# Nanobody substitutions against COX assembly mitochondrial protein

Target, COX assembly mitochondrial protein from Naegleria: MQNQRERFKLNLDPAEIDALSPEELKQKVPNQADEALKLRLKKYGMKQCKVESKNFADCSKDKLLSIAVKCKDELQALTDCITIYLNEENMNKMRRAYLKGELVKKHNITDLRSELNRRLEERSKTTSTKENI

Starting nanobody, numbered sequentially along the chain: QVQLQESGGGLVQPGGSLRLSCAASGSPLFIAIDGWYRQAPGKQREQVATIISGVIENYADSVKGRFTISRDNAKNTVYLQMNSLKPEDTAVYYCNALYVGRNGSIGISWGQGTQVTVSS

Backbone model:
Amino acid sequence: MQNQRERFKLNLDPAEIDALSPEELKQKVPNQADEALKLRLKKYGMKQCKVESKNFADCSKDKLLSIAVKCKDELQALTDCITIYLNEENMNKMRRAYLKGELVKKHNITDLRSELNRRLEERSKTTSTKENI
Amino acid sequence: QVQLQESGGGLVQPGGSLRLSCAASGSPLFIAIDGWYRQAPGKQREQVATIISGVIENYADSVKGRFTISRDNAKNTVYLQMNSLKPEDTAVYYCNALYVGRNGSIGISWGQGTQVTVSS
């Protein structure tokens, strides 16, 4: 059986691909390929959030029904980290790379740690303002 | 909301094996913890195994070395491979998920349970 993913022909040049809307990207990426891209992004994001995952795991160990309350900060940190990587903007970057025939890592979503830190700083300022009153 | 559906329970002889499956639906942002719990007649529900973020596994002492939890992200399904089954493993097995929804909310879901009976 031939690998249909490797034989995908695209009649669009890179500039046309960059001009596609999010809806058009979803339409042009086959469902099987889109699911594979989701899995790659999820694997990448979980790898990038390894520290947050470990911190949450350490907190949640030996706890049963109270984890969401007792490990709230650890879960929030993990959620914040995951959200920076696993979002539709990053999926669309991967969809464009796929349609261009490029390795997804070349259009990588590197160094989102700086963006995560910026978002956490903004949350801290907002929370401190509200709570200090 | 995330809905959970168990399958794979049944009647098995001591020393046998079963594989339980827990399929999740509802499209959460991610599942933070998947778990398997069991409840024997007249006893409280107890934790059997958990897997945190699809990677970090924890087991009750009574099942270590015999049971394995795993996650298939493509199928959005969690498994419990149960080997070397003993009569004391007889129980209703429940899967459970702690998850984060697409809107950031935290939720907990339980499956309906699947019966495992280990008997001669």

All structures and binding outcomes were computed from modelled complexes rather than measured.

## Step 1. Position 30

The substitution F to S at position 30, in the binder's CDR1, was predicted to reduce binding. It replaced an aromatic ring with a small polar group. Neither this variant nor the starting design was placed reliably on the target, so contacts could not explain the result.

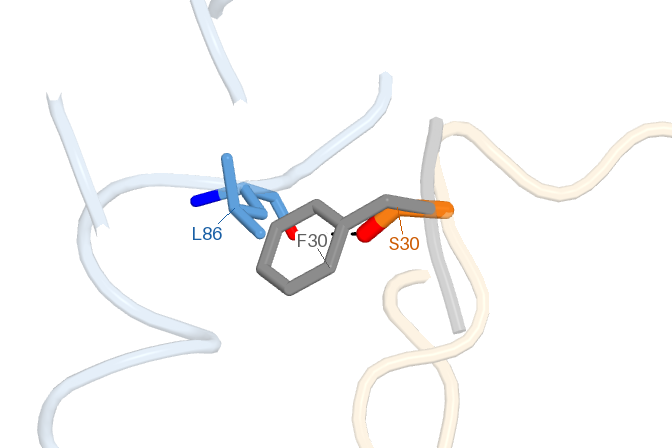
F to S at position 30 near target L86, with the old binder overlaid on the new pose (old side chain gray, new orange, target blue). Here and below, any dashes link polar atoms that lie close in one sampled model; the discussion ignores those that don't recur across predictions.

## Step 2. Positions 29 and 30

For L to I at position 29 with F to S at position 30, the likely result was worse binding. Adding a change of hydrophobic shape in CDR1 did not rescue the serine variant, and the pose remained uncertain.

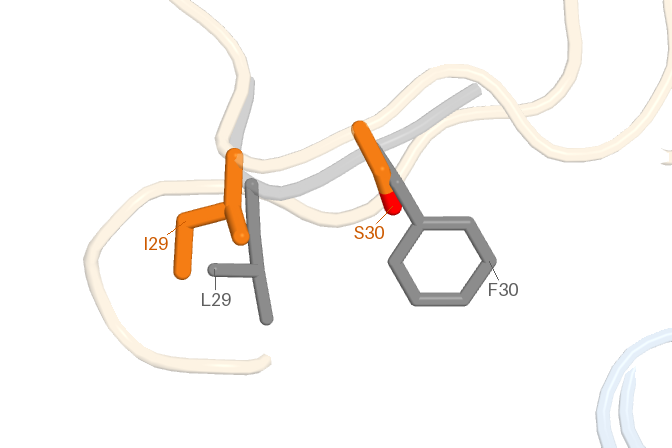
L to I at position 29 and F to S at position 30, with the old binder overlaid and no target residue close enough to draw.

## Step 3. Positions 30 and 56

The variant with F to L at position 30 and I to N at position 56 was expected to bind less tightly than the current lead. CDR1 lost its ring and CDR2 gained a polar amide, but no dependable pose showed which mattered.

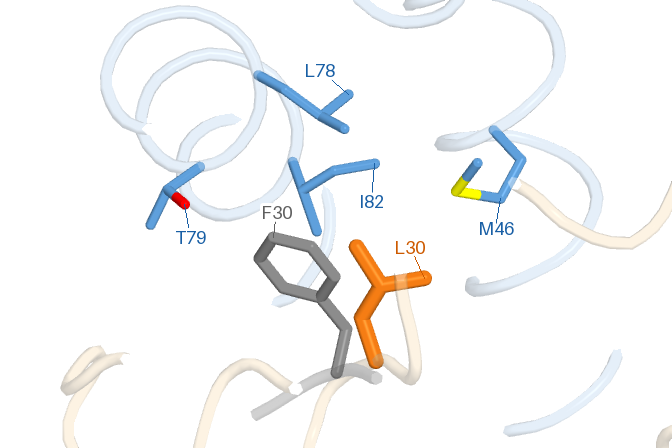
F to L at position 30, with target M46, L78, T79 and I82.

## Step 4. Positions 32 and 100

In the model, A to P at position 32 with V to N at position 100 appeared to weaken binding. Proline constrains the CDR1 backbone and asparagine makes CDR3 more polar, though neither change could be tied to a contact.

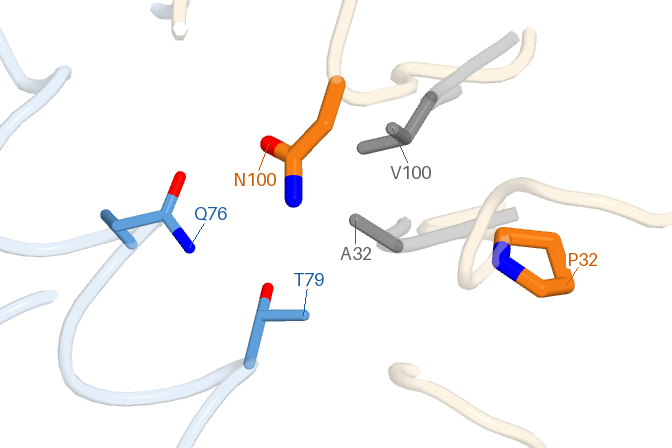
A to P at position 32 and V to N at position 100 near target Q76 and T79, with the old binder overlaid.

## Step 5. Position 100

The substitution V to A at position 100 was predicted to leave binding about the same and was not kept. With the binder's placement still unresolved, trimming this side chain revealed little about its role.

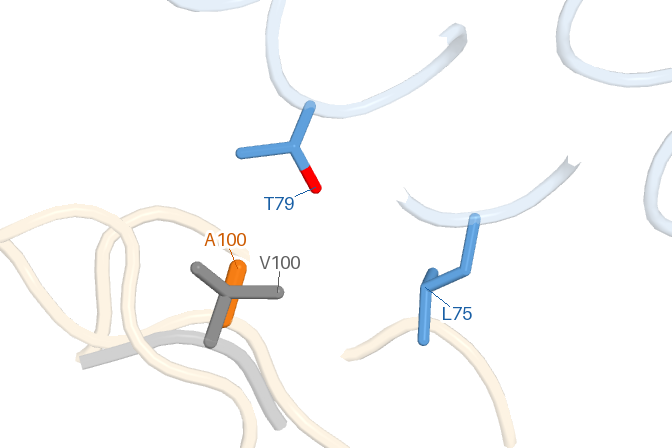
V to A at position 100, with target L75 and T79.

## Step 6. Positions 53 and 56

For S to N at position 53 with I to G at position 56, the computed result was worse binding. CDR2 gained an amide and lost a hydrophobic side chain, and no reliable interface emerged.

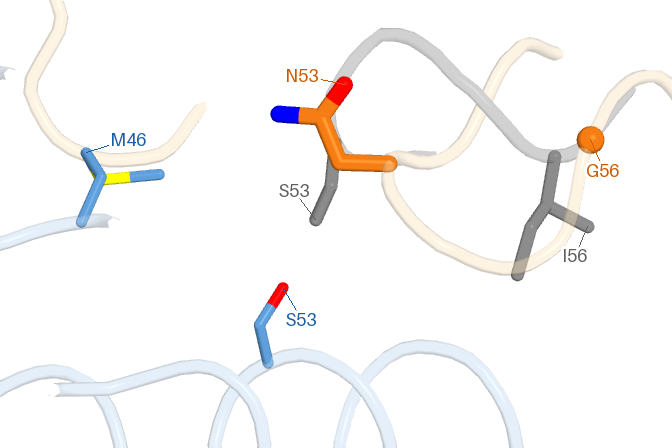
S to N at position 53 and I to G at position 56 near target M46 and S53, with the old binder overlaid.

## Step 7. Positions 30 and 56

The variant with F to N at position 30 and I to A at position 56 was expected to bind less tightly. Both substitutions removed nonpolar surface, a possible cause that the uncertain pose could not confirm. The starting design remained the current lead.

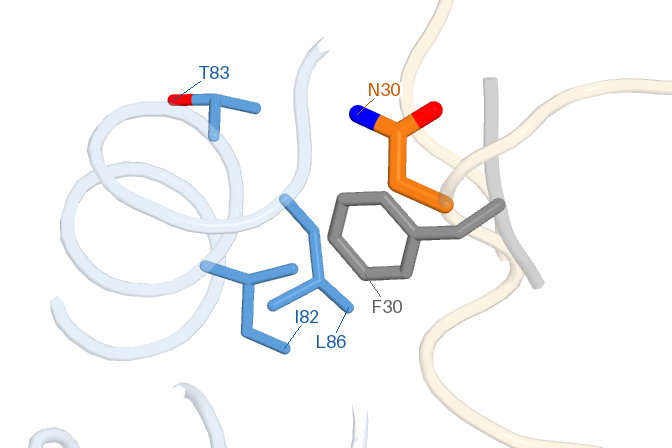
F to N at position 30 near target I82, T83 and L86, with the old binder overlaid.

## Step 8. Positions 58 and 98

In the model, N to R at position 58 with L to I at position 98 appeared to improve binding greatly, and both were carried forward. A defined pose emerged. In CDR2, binder R58 lay against target A57, hydrogen-bonded to its backbone and formed a salt bridge with target D58. In CDR3, binder I98 met target I67. Arginine's reach and charge plausibly helped anchor the binder, but the two substitutions were not tested separately.

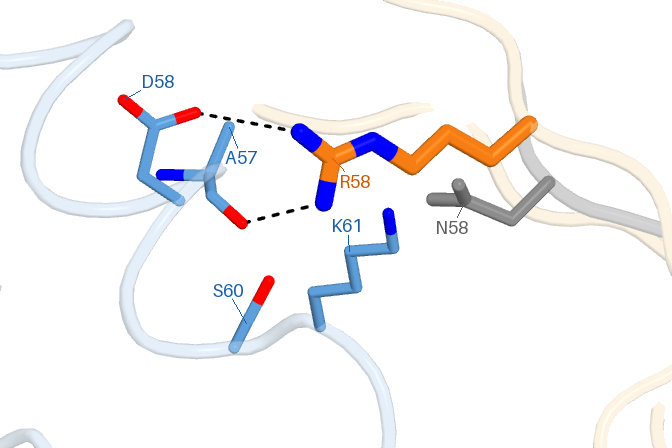
N to R at position 58, with target A57, D58, S60 and K61.

## Step 9. Positions 52 and 53

Combining I to V at position 52 with S to G at position 53 was predicted to reduce binding. Binder I52 had rested on target F56 and A57, and binder S53 had hydrogen-bonded to target S53. Neither smaller replacement kept a steady contact. The pose shifted, separating binder A32 from target F56 and breaking the bond from binder R58 to the target backbone. This suggested that the pair helped seat the binder against this helix.

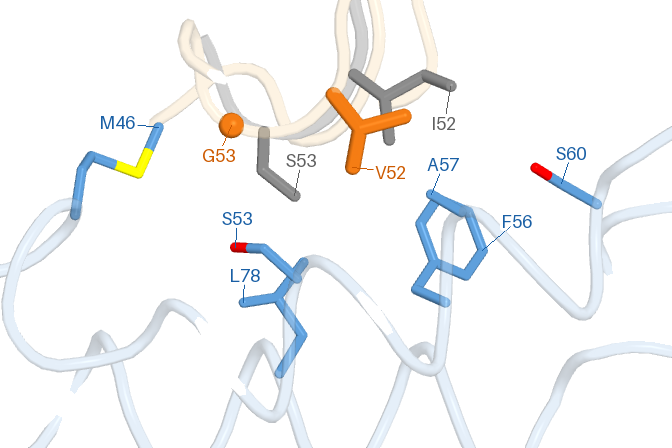
I to V at position 52 and S to G at position 53, with target residues including S53, F56 and A57.

## Step 10. Positions 29 and 53

For L to Y at position 29 with S to R at position 53, the likely result was far worse binding. Binder L29 had only grazed target K42, T83 and L86, while binder S53 had sat against target S53. The variant could no longer be placed reliably. Crowding by the long, charged arginine was one possible cause, although the tyrosine could also have contributed.

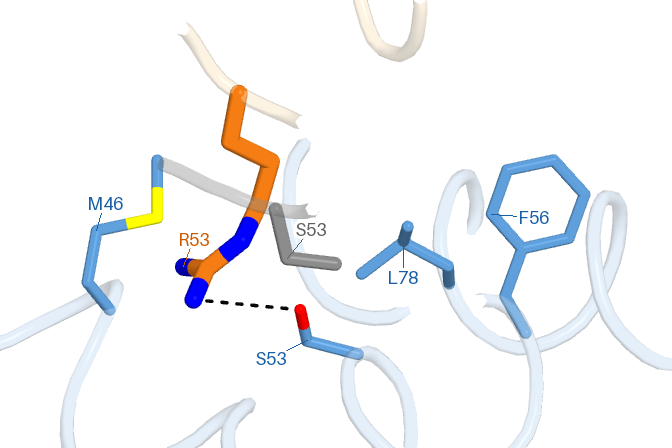
S to R at position 53, with target M46, S53, F56 and L78.

## Step 11. Position 104

Taken alone, G to R at position 104 was expected to tighten binding, and the variant became the current lead. The CDR3 glycine had made no lasting contact, whereas arginine formed a salt bridge with target D80 and a hydrogen bond to target T83. A long, positive side chain appeared to suit this acidic and polar stretch of helix.

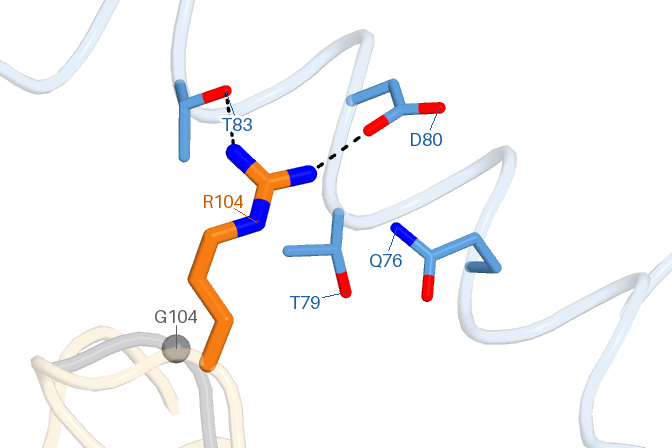
G to R at position 104, with target Q76, T79, D80 and T83.

## Step 12. Position 30

In the model, F to I at position 30 appeared to leave the binder far worse at binding. The ring had nestled among target L75, L78, T79 and I82, but isoleucine reached only I82. Binder framework residue W110 also lost contact with target L65. This largely nonpolar patch seemed to need a broad ring, consistent with the earlier serine, leucine and asparagine variants.

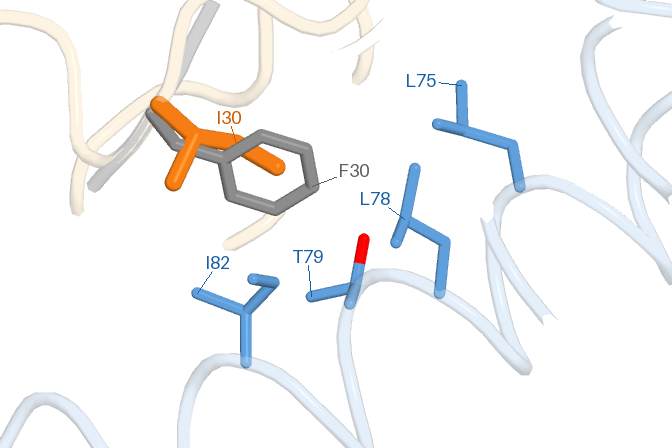
F to I at position 30, with target L75, L78, T79 and I82.

## Step 13. Position 58

The substitution R to L at position 58 was predicted to reduce binding. In the current lead, arginine hydrogen-bonded to target S60 and the backbone of target A57. Leucine, whose side chain cannot donate such bonds, only leaned against target K61. Nonpolar contact was apparently a poor replacement here.

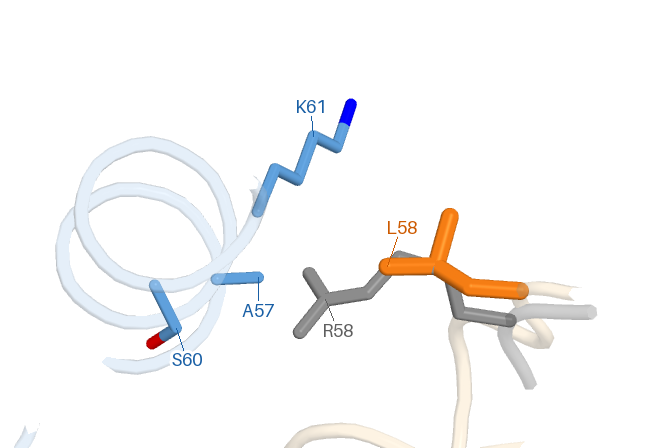
R to L at position 58, with target A57, S60 and K61.

## Step 14. Position 100

For V to Y at position 100, the computed result was far worse binding. Valine had touched target L75, whereas tyrosine met target T79, and binder R104 lost its bonds to target D80 and T83. The bulky ring probably displaced part of CDR3, which would also fit the earlier tolerance of alanine.

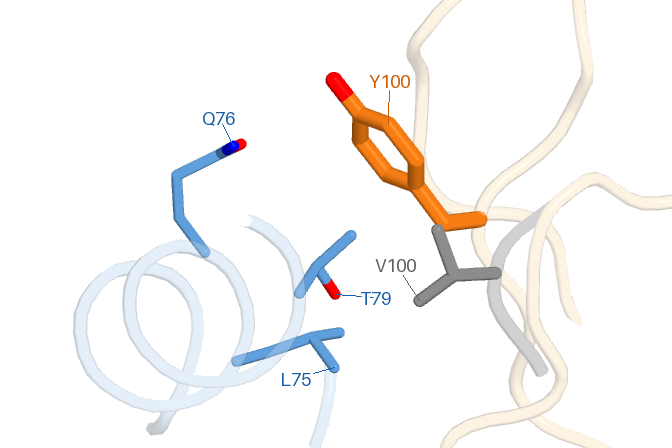
V to Y at position 100, with target L75, Q76 and T79.

## Step 15. Positions 54 and 98

The variant with G to Y at position 54 and I to L at position 98 was expected to bind more tightly and became the current lead. Where the CDR2 glycine had made no steady contact, tyrosine lay against target K42 and M46, whose long side chains suit an aromatic face. The restored binder L98 kept the contact with target I67.

Binder I56 lost contact with target S53, and binder R104 lost its hydrogen bond to target T83. The added aromatic contact may have outweighed these losses, although its effect was not isolated.

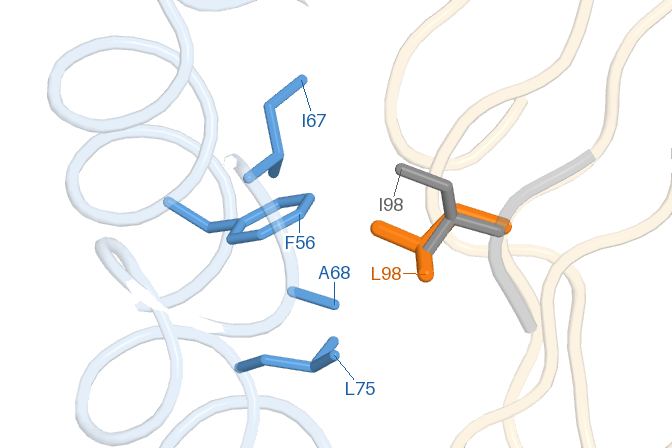
I to L at position 98, with target F56, I67, A68 and L75.

## Step 16. Positions 56 and 58

In the model, I to P at position 56 with R to F at position 58 appeared to weaken binding greatly. Binder I56 had covered target A57, while binder R58 had hydrogen-bonded to target A57 and S60 and touched K61. The variant had no dependable pose. Phenylalanine could not supply those bonds and proline may have distorted CDR2, so either could have been responsible.

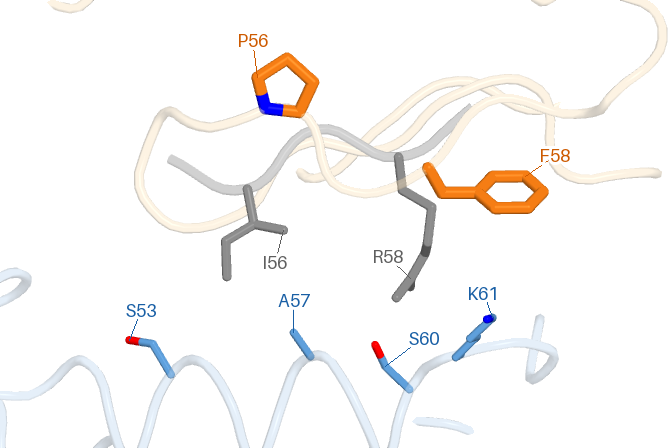
I to P at position 56 and R to F at position 58, overlaid on the earlier pose near target S53, A57, S60 and K61.

## Step 17. Position 53

The substitution S to V at position 53 was predicted to leave binding about unchanged and was not kept. Valine traded the hydrogen bond to target S53 for close contact with target S53 and L78. The exchange seemed roughly even, suggesting that a compact side chain could serve here whether polar or not.

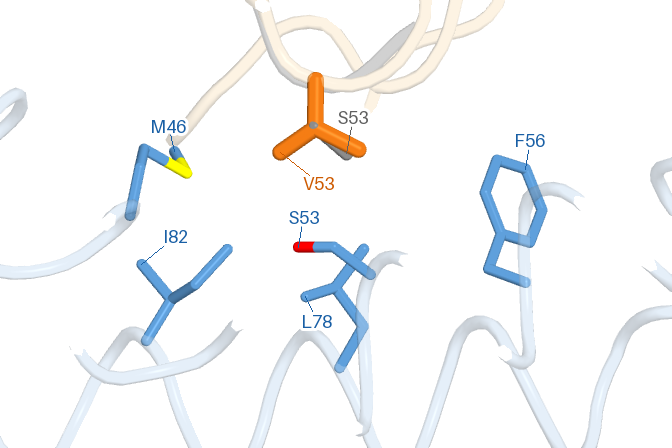
S to V at position 53, with target M46, S53, F56, L78 and I82.

## Final design and what the predictions favored

The best design came from step 15 and carried G to Y at position 54, N to R at position 58 and G to R at position 104. It was predicted to bind far better than the start, with moderate confidence in the interface.

Final nanobody: QVQLQESGGGLVQPGGSLRLSCAASGSPLFIAIDGWYRQAPGKQREQVATIISYVIERYADSVKGRFTISRDNAKNTVYLQMNSLKPEDTAVYYCNALYVGRNRSIGISWGQGTQVTVSS

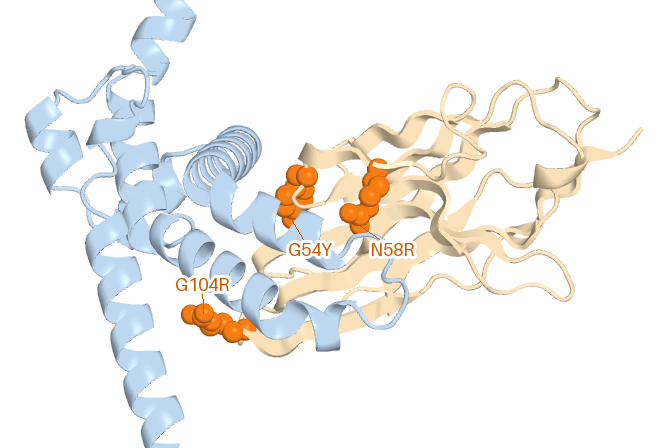
The final complex, with the target pale blue, the binder pale orange and side chains differing from the start as orange spheres.

The predictions favored a hydrophobic center, with an aromatic ring at binder position 30 against target M46, L75, L78, T79 and I82. Around it, binder A32, I33 and I52 covered target F56, binder I33 and L98 met I67, and binder V100 and I106 met L75. Binder framework residues Y37 and W110 reached the target loop at L64 and L65.

Beyond this center, the models favored binder arginines at position 58, for hydrogen bonds to target A57 and S60, and at position 104, for a salt bridge with target D80 despite the like charge of target R119 nearby. Tyrosine at binder position 54 appeared to suit target K42 and M46, and serine or valine served at binder position 53.

The predictions argued against removing the ring at binder position 30, placing a hydrophobic residue at 58 or a bulky one at 100, and shrinking 52 and 53 together. Every variant that replaced binder I56 also fared worse, although each carried another substitution.